# Antibody Fv variants against UPF0248 protein Arcpr_0226

The target was UPF0248 protein Arcpr_0226 from Archaeoglobi: MKIKEILDKFKWHPNYDISKVTVVYIDRPKGFSEIRGDEIEKAGYKFLYLKSGLMIPVHRVVEIRYDKEVVWRKGDVEKQV

The starting Fv, numbered sequentially along each chain, was: VH: QVQLVQSGAEVKKPGESVKVSCKASGYPLEVGFIHWVRQAPGQGLEWMGWILLFLGKIQYNEKFKGRVTITADKSTSTAYMELSSLRSEDTAVYYCARSLDLKDYWGQGTTVTVSS VL: DIQMTQSPSSLSASVGDRVTITCKASQNIRTYLAWYQQKPGKAPKLLISSDNILQSGVPSRFSGSGSGTDFTLTISSLQPEDFATYFCQQSADISRTFGQGTKVEIK

This is the structural model for those sequences.
């Protein structure tokens, strides 16, 4: 499942709150930054478009959380039900 | 009211498998994380994994080396944890727990005894 | 895995005492730490999430503090119902880990 699809599922599902999503990404020069799901105007396949006007390349995303739970992490083998 | 009800106690021999059930009510099974946590007698808590059904995602504690299988059946509102190749050190109380809206809801626990 | 080390392993205290339990992570976990209470024969109960967020229905004598690697659970005035084992748990990593627990006994 791609990052856009994960973020869209949290955004549109009536029982999930996008403001509880945290996206961690590589931020230059050598650190990580966090944004909340409610800071994202639109998730694309190649970019996250923030309400601030900032665009974050999706390939820089390393982790997605809901509440405190790690839902997705770059490089992990995804298991399906 | 959110509630988790687990299957009854089990007595097993080394090398066998056990499958513990966790029936959820009060909210759709697909909403929130279902965790499995165990506790050996007189010991601390050990996280085994979680399932997030609406995304079809499962995370396992690698310590179990693929001996744990977590599944869910939406039609019966029931989650399952199966532990294979049982050893005496797998004797424990096994809990399911649901994380929802910053709250935890826990099952009553299932005692699994592994003895020869 | 991120190791969680609690101190002390057990303690005895009187009603009204201030009790402090510490938890140390083997690496920086920011604020991704929870505290659980467990009474004999019962499932664990979440007291505090995200280091210092008190759960609904938990008495205000419980508080959490710290960040990074060093965390503290404080019971400001110990009550008879606080006899229990307390666990910290990190959720910074994919694999969650618990501390080994601290047993609090009332004199």
């Amino acid at each position: 499942m791609k990052i856009k699809e994960i973020l869209d599922k949290f955004k549109w599902h009536p029982n999930y709150d996008i403001s509880k999503v945290t996206v961690v990404y590589i931020d230059r020069p050598k650190g990580f930054s966090e944004i909340r799901g409610d800071e994202i105007e639109k998730a694309g396949y190649k970019f996250l478009y923030l309400k601030s006007g900032l665009m974050i390349p999706v390939h820089r995303v390393v982790e997605i959380r809901y509440d405190k739970e790690v839902v997705w992490r770059k490089g992990d083998v995804e298991k399906q039900v | 009211q959110v509630q988790l009800v687990q299957s009854g106690a089990e007595v097993k021999k080394p090398g066998e498998s056990v499958k513990v059930s966790c029936k959820a009510s009060g909210y759709p099974l697909e909403v929130g994380f279902i965790h499995w946590v165990r506790q050996a007698p007189g010991q601390g808590l050990e996280w085994m994994g979680w399932i997030l059904l609406f995304l079809g995602k499962i995370q396992y504690n690698e310590k179990f080396k693929g001996r744990v299988t977590i599944t869910a059946d939406k039609s019966t509102s029931t989650a399952y944890m199966e532990l294979s190749s049982l050893r005496s050190e797998d004797t424990a109380v096994y809990y399911c727990a649901r994380s929802l809206d910053l709250k935890d809801y826990w099952g009553q626990g299932t005692t699994v005894t592994v003895s020869s | 895995d991120i190791q969680m080390t609690q101190s002390p392993s057990s303690l005895s205290a009187s009603v009204g005492d201030r009790v402090t339990i510490t938890c140390k992570a083997s690496q920086n976990i920011r604020t991704y730490l929870a505290w659980y209470q467990q009474k004999p024969g019962k499932a664990p109960k979440l007291l505090i999430s995200s280091d210092n967020i008190l759960q609904s229905g938990v008495p205000s004598r419980f508080s959490g503090s710290g960040s990074g690697t060093d965390f503290t659970l404080t019971i400001s005035s110990l009550q008879p119902e606080d006899f229990a084992t307390y666990f910290c748990q990190q959720s910074a990593d994919i694999s969650r880990t618990f501390g080994q627990g601290t047993k609090v006994e009332i004199k």

All structures and effects on binding were predicted by computation, and none was measured.

Variant 1. With VL R96G, the predicted interaction with the target was weaker than in the starting design, the first baseline. The arginine in CDR-L3 had formed a salt bridge with target E69, and glycine had no side chain to replace it. The nearby bridge from VL D93 to target R73 also disappeared, as did contacts made by VL I94 and VH L102. Loss of the charge pair, perhaps with a looser loop, was the likely cause, and the arginine was kept.

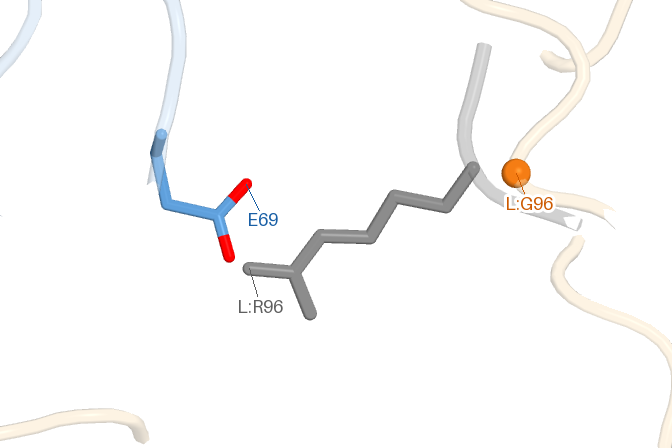
VL R96G beside target E69, with the old side chain in gray, the new one in orange and the target in blue. Dashes in these pictures mark polar contacts in a single prediction; a bond that most other predictions lack is treated as absent in the text.

Variant 2. Predicted affinity after VH F54V + VH L100F stood above that of the baseline. In CDR-H2, the smaller valine stayed against target H13 and Y16 but gave up the phenylalanine's contacts with K9 and F10, while neighboring VH L55 reached target I6. In CDR-H3, the leucine had made no lasting contact, whereas phenylalanine lay against target Y16 and Y66. An aromatic ring meeting these tyrosines was a plausible source of the gain, though neither substitution was tested alone. Both were carried forward.

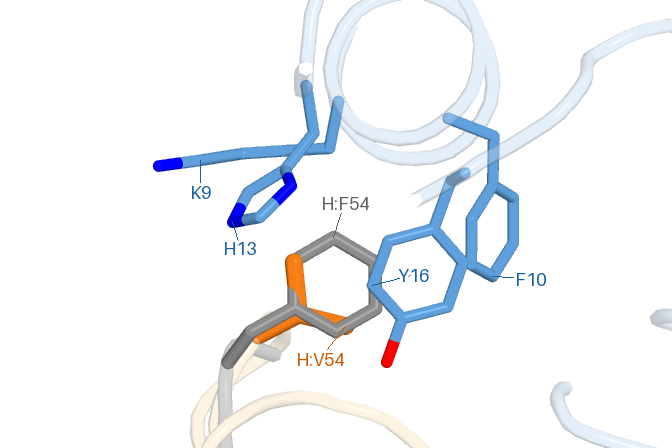
VH F54V with target K9, F10, H13 and Y16.

Variant 3. VH D104A, compared with the baseline, was predicted to enhance affinity. Neither residue at this CDR-H3 position engaged the target, and backbone hydrogen bonds were lost from VH D101 to target D67 and from VL S91 and A92 to target R65. The contacts therefore did not explain the gain, although removing a charge might have altered the loop's shape or electrostatics. The alanine joined the baseline.

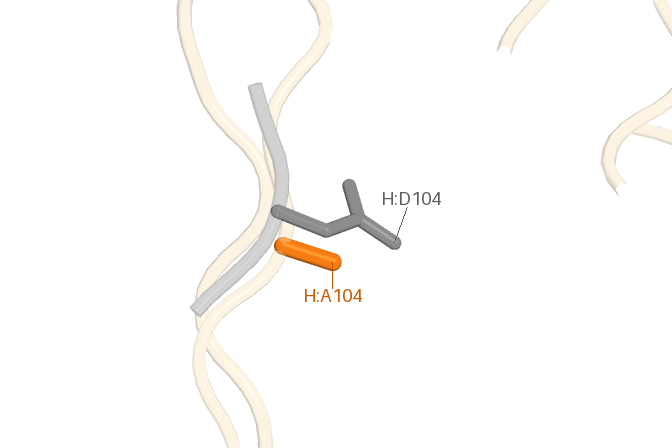
VH D104A, with no target residue close enough to be drawn.

Variant 4. As far as predicted binding went, VL D93G was about neutral. The CDR-L3 aspartate had formed a salt bridge with target R73, while glycine only grazed V70 and R73. A hydrogen bond from VL S91 to the backbone of target K68 was also lost. The bridge apparently contributed little, as can happen when water competes for both charges. The baseline was unchanged.

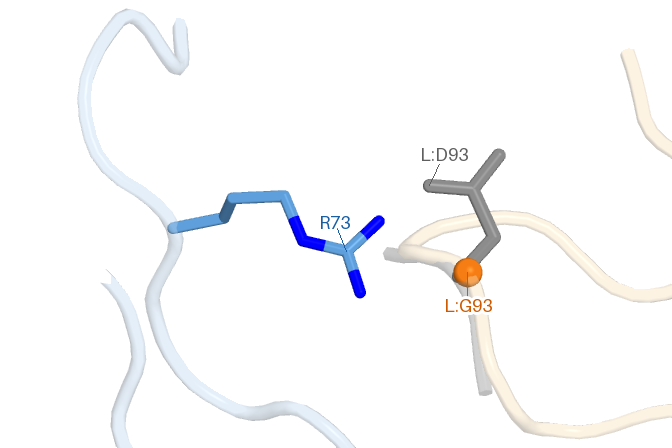
VL D93G with target R73.

Variant 5. VH L55E + VL Y32W was predicted to impair binding severely, and the complex could not be modelled with confidence. In the baseline, the CDR-H2 leucine had nestled among target M1, I6, K9, F10 and V71, a largely nonpolar patch where a carboxylate would be costly to bury. The CDR-L1 tyrosine had hydrogen-bonded to target R65 and rested against R65 and K68; tryptophan is bulkier and lacks its hydroxyl. Either substitution could have been responsible, and both were dropped.

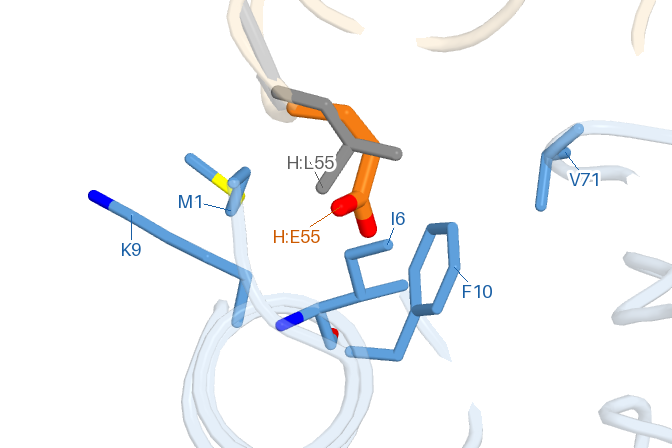
VH L55E laid onto the baseline pose, with target M1, I6, K9, F10 and V71.

Variant 6. The predicted verdict on VH V31R + VH L52V was much worse. Arginine in CDR-H1 kept the valine's contact with target N15 but brought a positive charge close to target K20. In CDR-H2, shortening the leucine left only glancing contact with target V71 and Y16. VH L55 also lost target V71, and VH F100 lost target Y16. Charge repulsion and poorer packing probably outweighed the contacts gained elsewhere, and the pair was set aside.

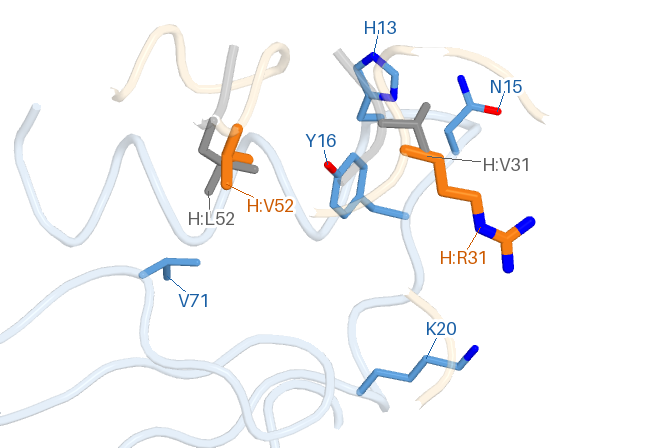
VH V31R and VH L52V with target H13, N15, Y16, K20 and V71.

Variant 7. In the VH V31P + VH L53F variant, the modelled interaction was weakened. Proline still touched target N15, and neither leucine nor phenylalanine at the CDR-H2 position held a consistent contact. Despite some new contacts elsewhere, the backbone hydrogen bond from VH E30 to target Y16 was lost, as was the salt bridge from VL R30 to target E63. Proline may have distorted the adjacent CDR-H1 backbone, but its effect was not isolated. Neither substitution was kept.

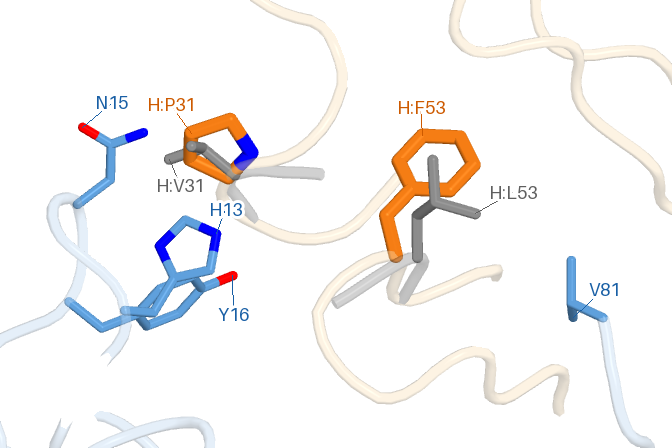
VH V31P and VH L53F with target H13, N15, Y16 and V81.

Variant 8. Predicted affinity after VL D93S stood roughly level with the baseline. Like glycine, serine gave up the salt bridge with target R73 and merely brushed V70 and R73. This second result supported the view that the charge was dispensable. The baseline stayed as it was.

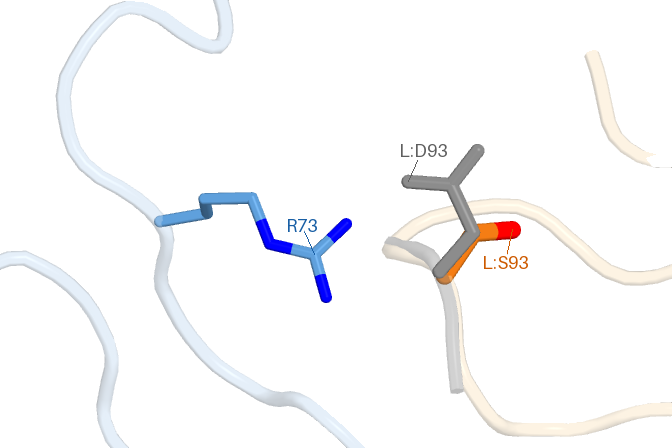
VL D93S with target R73.

Variant 9. VH E30D + VL D93G was predicted to enhance affinity over the baseline. The CDR-H1 aspartate did what the glutamate had done, contacting and hydrogen-bonding to target H13 while its backbone bonded to Y16. The glycine had the same effects as in variant 4. Since it had been neutral alone, the gain pointed to VH E30D or to the combination. A shorter side chain might have held target H13 with less loss of flexibility, though the contacts showed no advantage. Both substitutions entered the baseline.

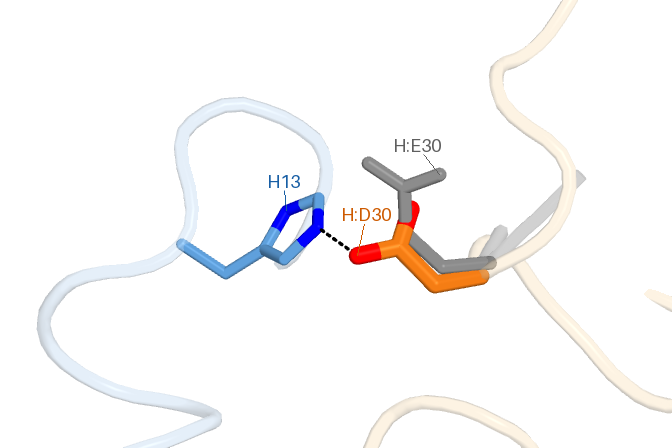
VH E30D with target H13.

Variant 10. For modelled binding, VL R96T was detrimental. Threonine, short and uncharged, lost the salt bridge with target E69 and made no lasting contact of its own. VH H35 picked up a hydrogen bond to that glutamate, but apparently could not compensate. Together with variant 1, this suggested that the position needed arginine's reach and charge, so it was retained.

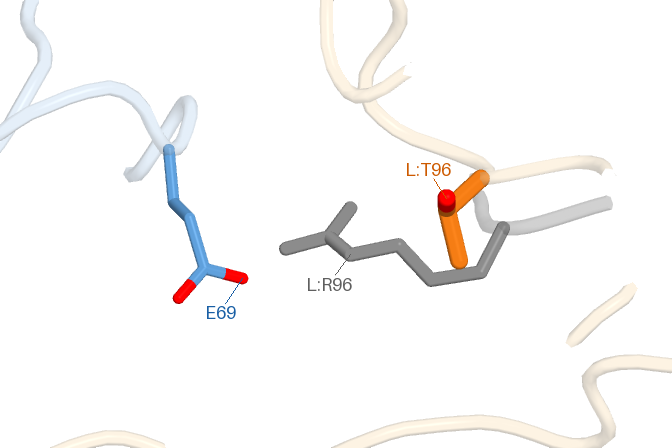
VL R96T with target E69.

Variant 11. VH F33I impaired predicted binding. The CDR-H1 phenylalanine had covered target E69 and V71, which isoleucine scarcely reached, and VH L55 lost its own contact with that valine. New hydrogen bonds from VL S91 and R96 to the target backbone did not make up the difference. The broad ring seemed to fit this strand better than a branched aliphatic chain, and it stayed.

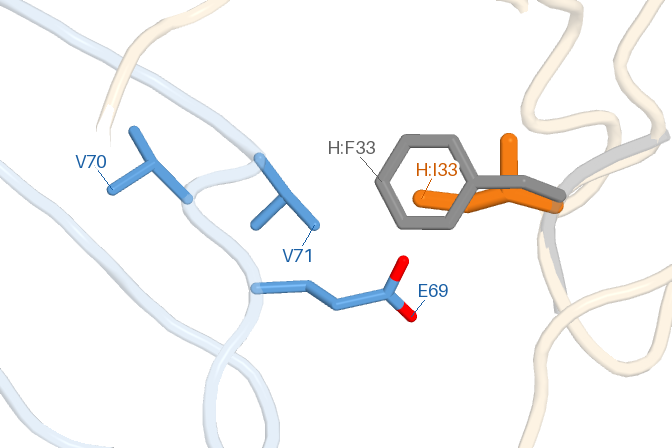
VH F33I with target E69, V70 and V71.

Variant 12. In short, VH V54Y + VL Y32N was predicted to be much worse. The valine had sat against target F10 and Y16; tyrosine exchanged F10 for K9 and H13 and hydrogen-bonded to K9. Meanwhile VH D30 lost its hold on target H13, and VH L55 lost target I6, suggesting that the ring crowded its neighbors. In CDR-L1, asparagine lost the tyrosine's hydrogen bond to target R65 and most of its contact with R65 and K68. Either change could have done the damage, and both were discarded.

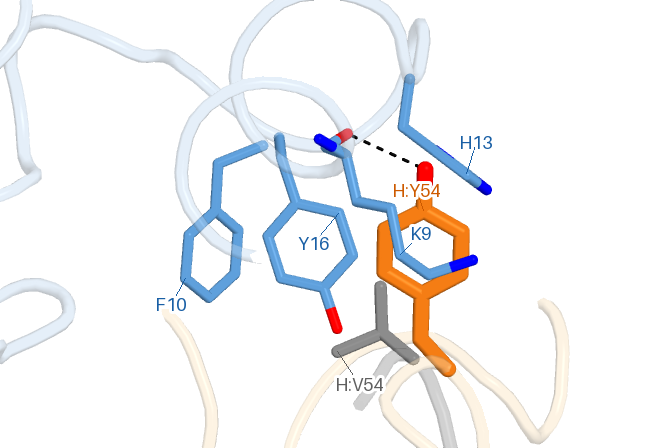
VH V54Y with target K9, F10, H13 and Y16.

Variant 13. With VH K57M + VH F100L, the predicted interaction was greatly weakened. Methionine in CDR-H2 kept the lysine's contact with target E78 and added I6, but removed a positive charge beside that glutamate. Restoring leucine in CDR-H3 gave up target Y16 and Y66 for a marginal contact with D67. This agreed with the proposed role of the ring in variant 2, again without isolating it. The baseline was retained.

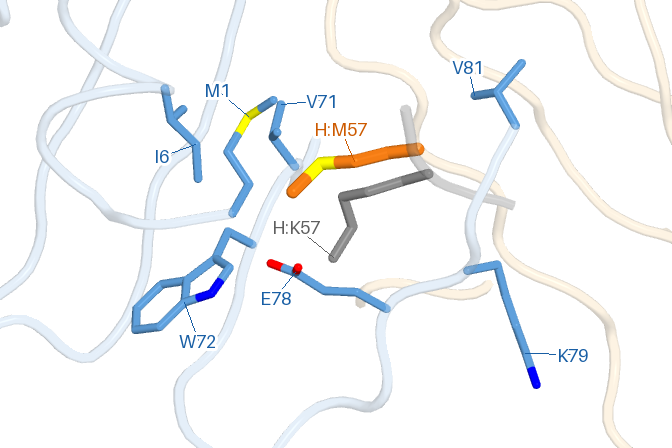
VH K57M with target M1, I6, V71, W72, E78, K79 and V81.

Variant 14. Predicted affinity after VH L52A + VH G56H stood far below that of the baseline. Both positions lay in CDR-H2. Alanine lost the leucine's contact with target V71, echoing the shortening in variant 6. Histidine, like the glycine before it, only skimmed the target's C-terminal tail, and it may have strained a turn suited to glycine. Their effects could not be separated, and neither was carried forward.

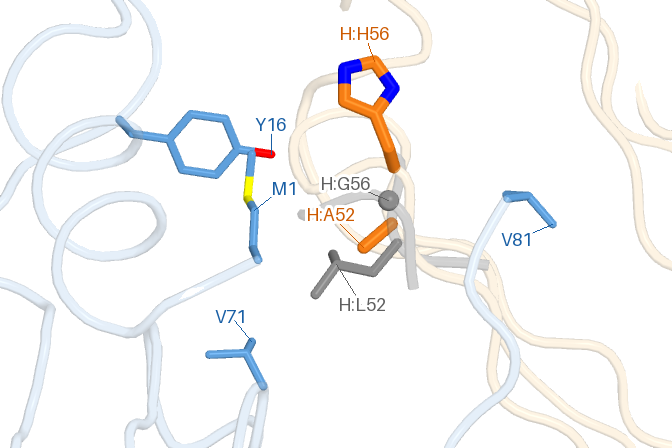
VH L52A and VH G56H with target M1, Y16, V71 and V81.

Variant 15. VH L102I, compared with the baseline, was predicted to reduce affinity. The CDR-H3 leucine had touched target D67 and K68, while isoleucine reached only D67. Nearby VH F100 lost target Y16, and VH I58 lost a backbone hydrogen bond to target K79. Because the two side chains are isomers, shape was the likely issue, with branching closer to the backbone fitting less well. Leucine was kept.

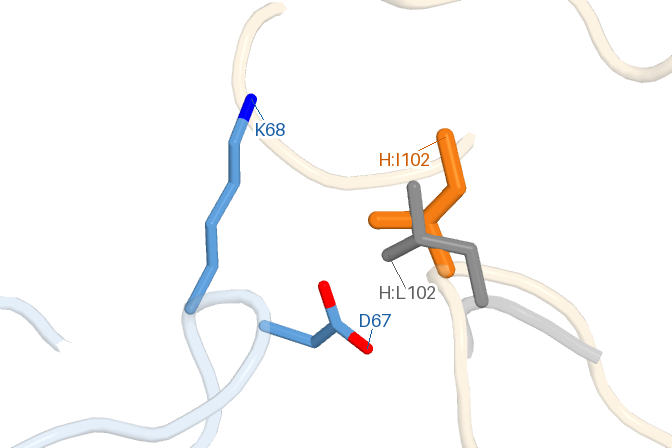
VH L102I with target D67 and K68.

Variant 16. For predicted binding, VH D30Y + VL S50D was strongly detrimental. Tyrosine kept the contact with target H13 and the backbone bond to Y16, but lost the hydrogen bond to H13. The new CDR-L2 aspartate formed a salt bridge with target K68, which the serine had simply touched, but neighboring VL D51 lost its bridge to the same lysine. The pair thus appeared to sacrifice a hydrogen bond and crowd acidic groups together merely to relocate a charge pair. It was not adopted.

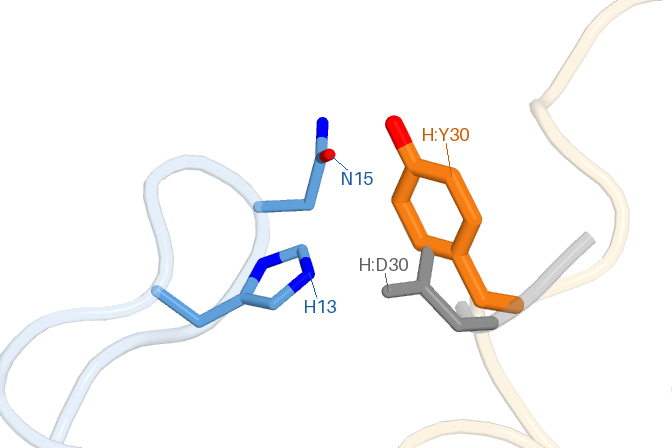
VH D30Y with target H13 and N15.

The best design was variant 9, carrying VH E30D + VH F54V + VH D104A + VH L100F + VL D93G. Its interface was modelled with confidence, and it was predicted to bind far better than the starting Fv: VH: QVQLVQSGAEVKKPGESVKVSCKASGYPLDVGFIHWVRQAPGQGLEWMGWILLVLGKIQYNEKFKGRVTITADKSTSTAYMELSSLRSEDTAVYYCARSFDLKAYWGQGTTVTVSS VL: DIQMTQSPSSLSASVGDRVTITCKASQNIRTYLAWYQQKPGKAPKLLISSDNILQSGVPSRFSGSGSGTDFTLTISSLQPEDFATYFCQQSAGISRTFGQGTKVEIK

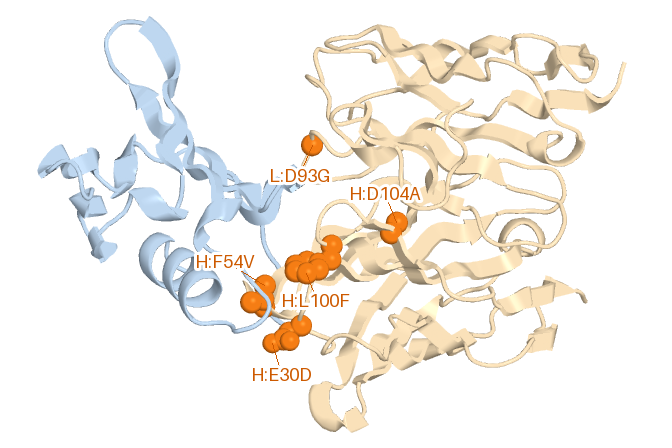
The final complex, with the target in pale blue, the Fv in pale orange and the substituted side chains as orange spheres.

The clearest preferences in the predictions, each resting on single substitutions, lay along target D67 to V71. They favored a long, positive side chain at VL 96 for target E69, an aromatic ring at VH 33 over target E69 and V71, and leucine rather than isoleucine at VH 102 against target D67 and K68. Alanine was preferred to aspartate at VH 104, for reasons the contacts did not reveal, while the salt bridge from VL 93 to target R73 was optional.

The other preferences came from paired substitutions and were less certain. The predictions favored leucines at VH 52 and 55 for the nonpolar surface around target V71, I6 and F10, a compact valine at VH 54, and phenylalanine at VH 100 against target Y16 and Y66. They also favored a short hydrogen-bonding acid at VH 30 for target H13, and tyrosine at VL 32 for target R65 and K68. They argued against a charge in the nonpolar patch, a positive residue near target K20, proline at VH 31, added bulk at VH 54 or 56, and a second acid competing for target K68.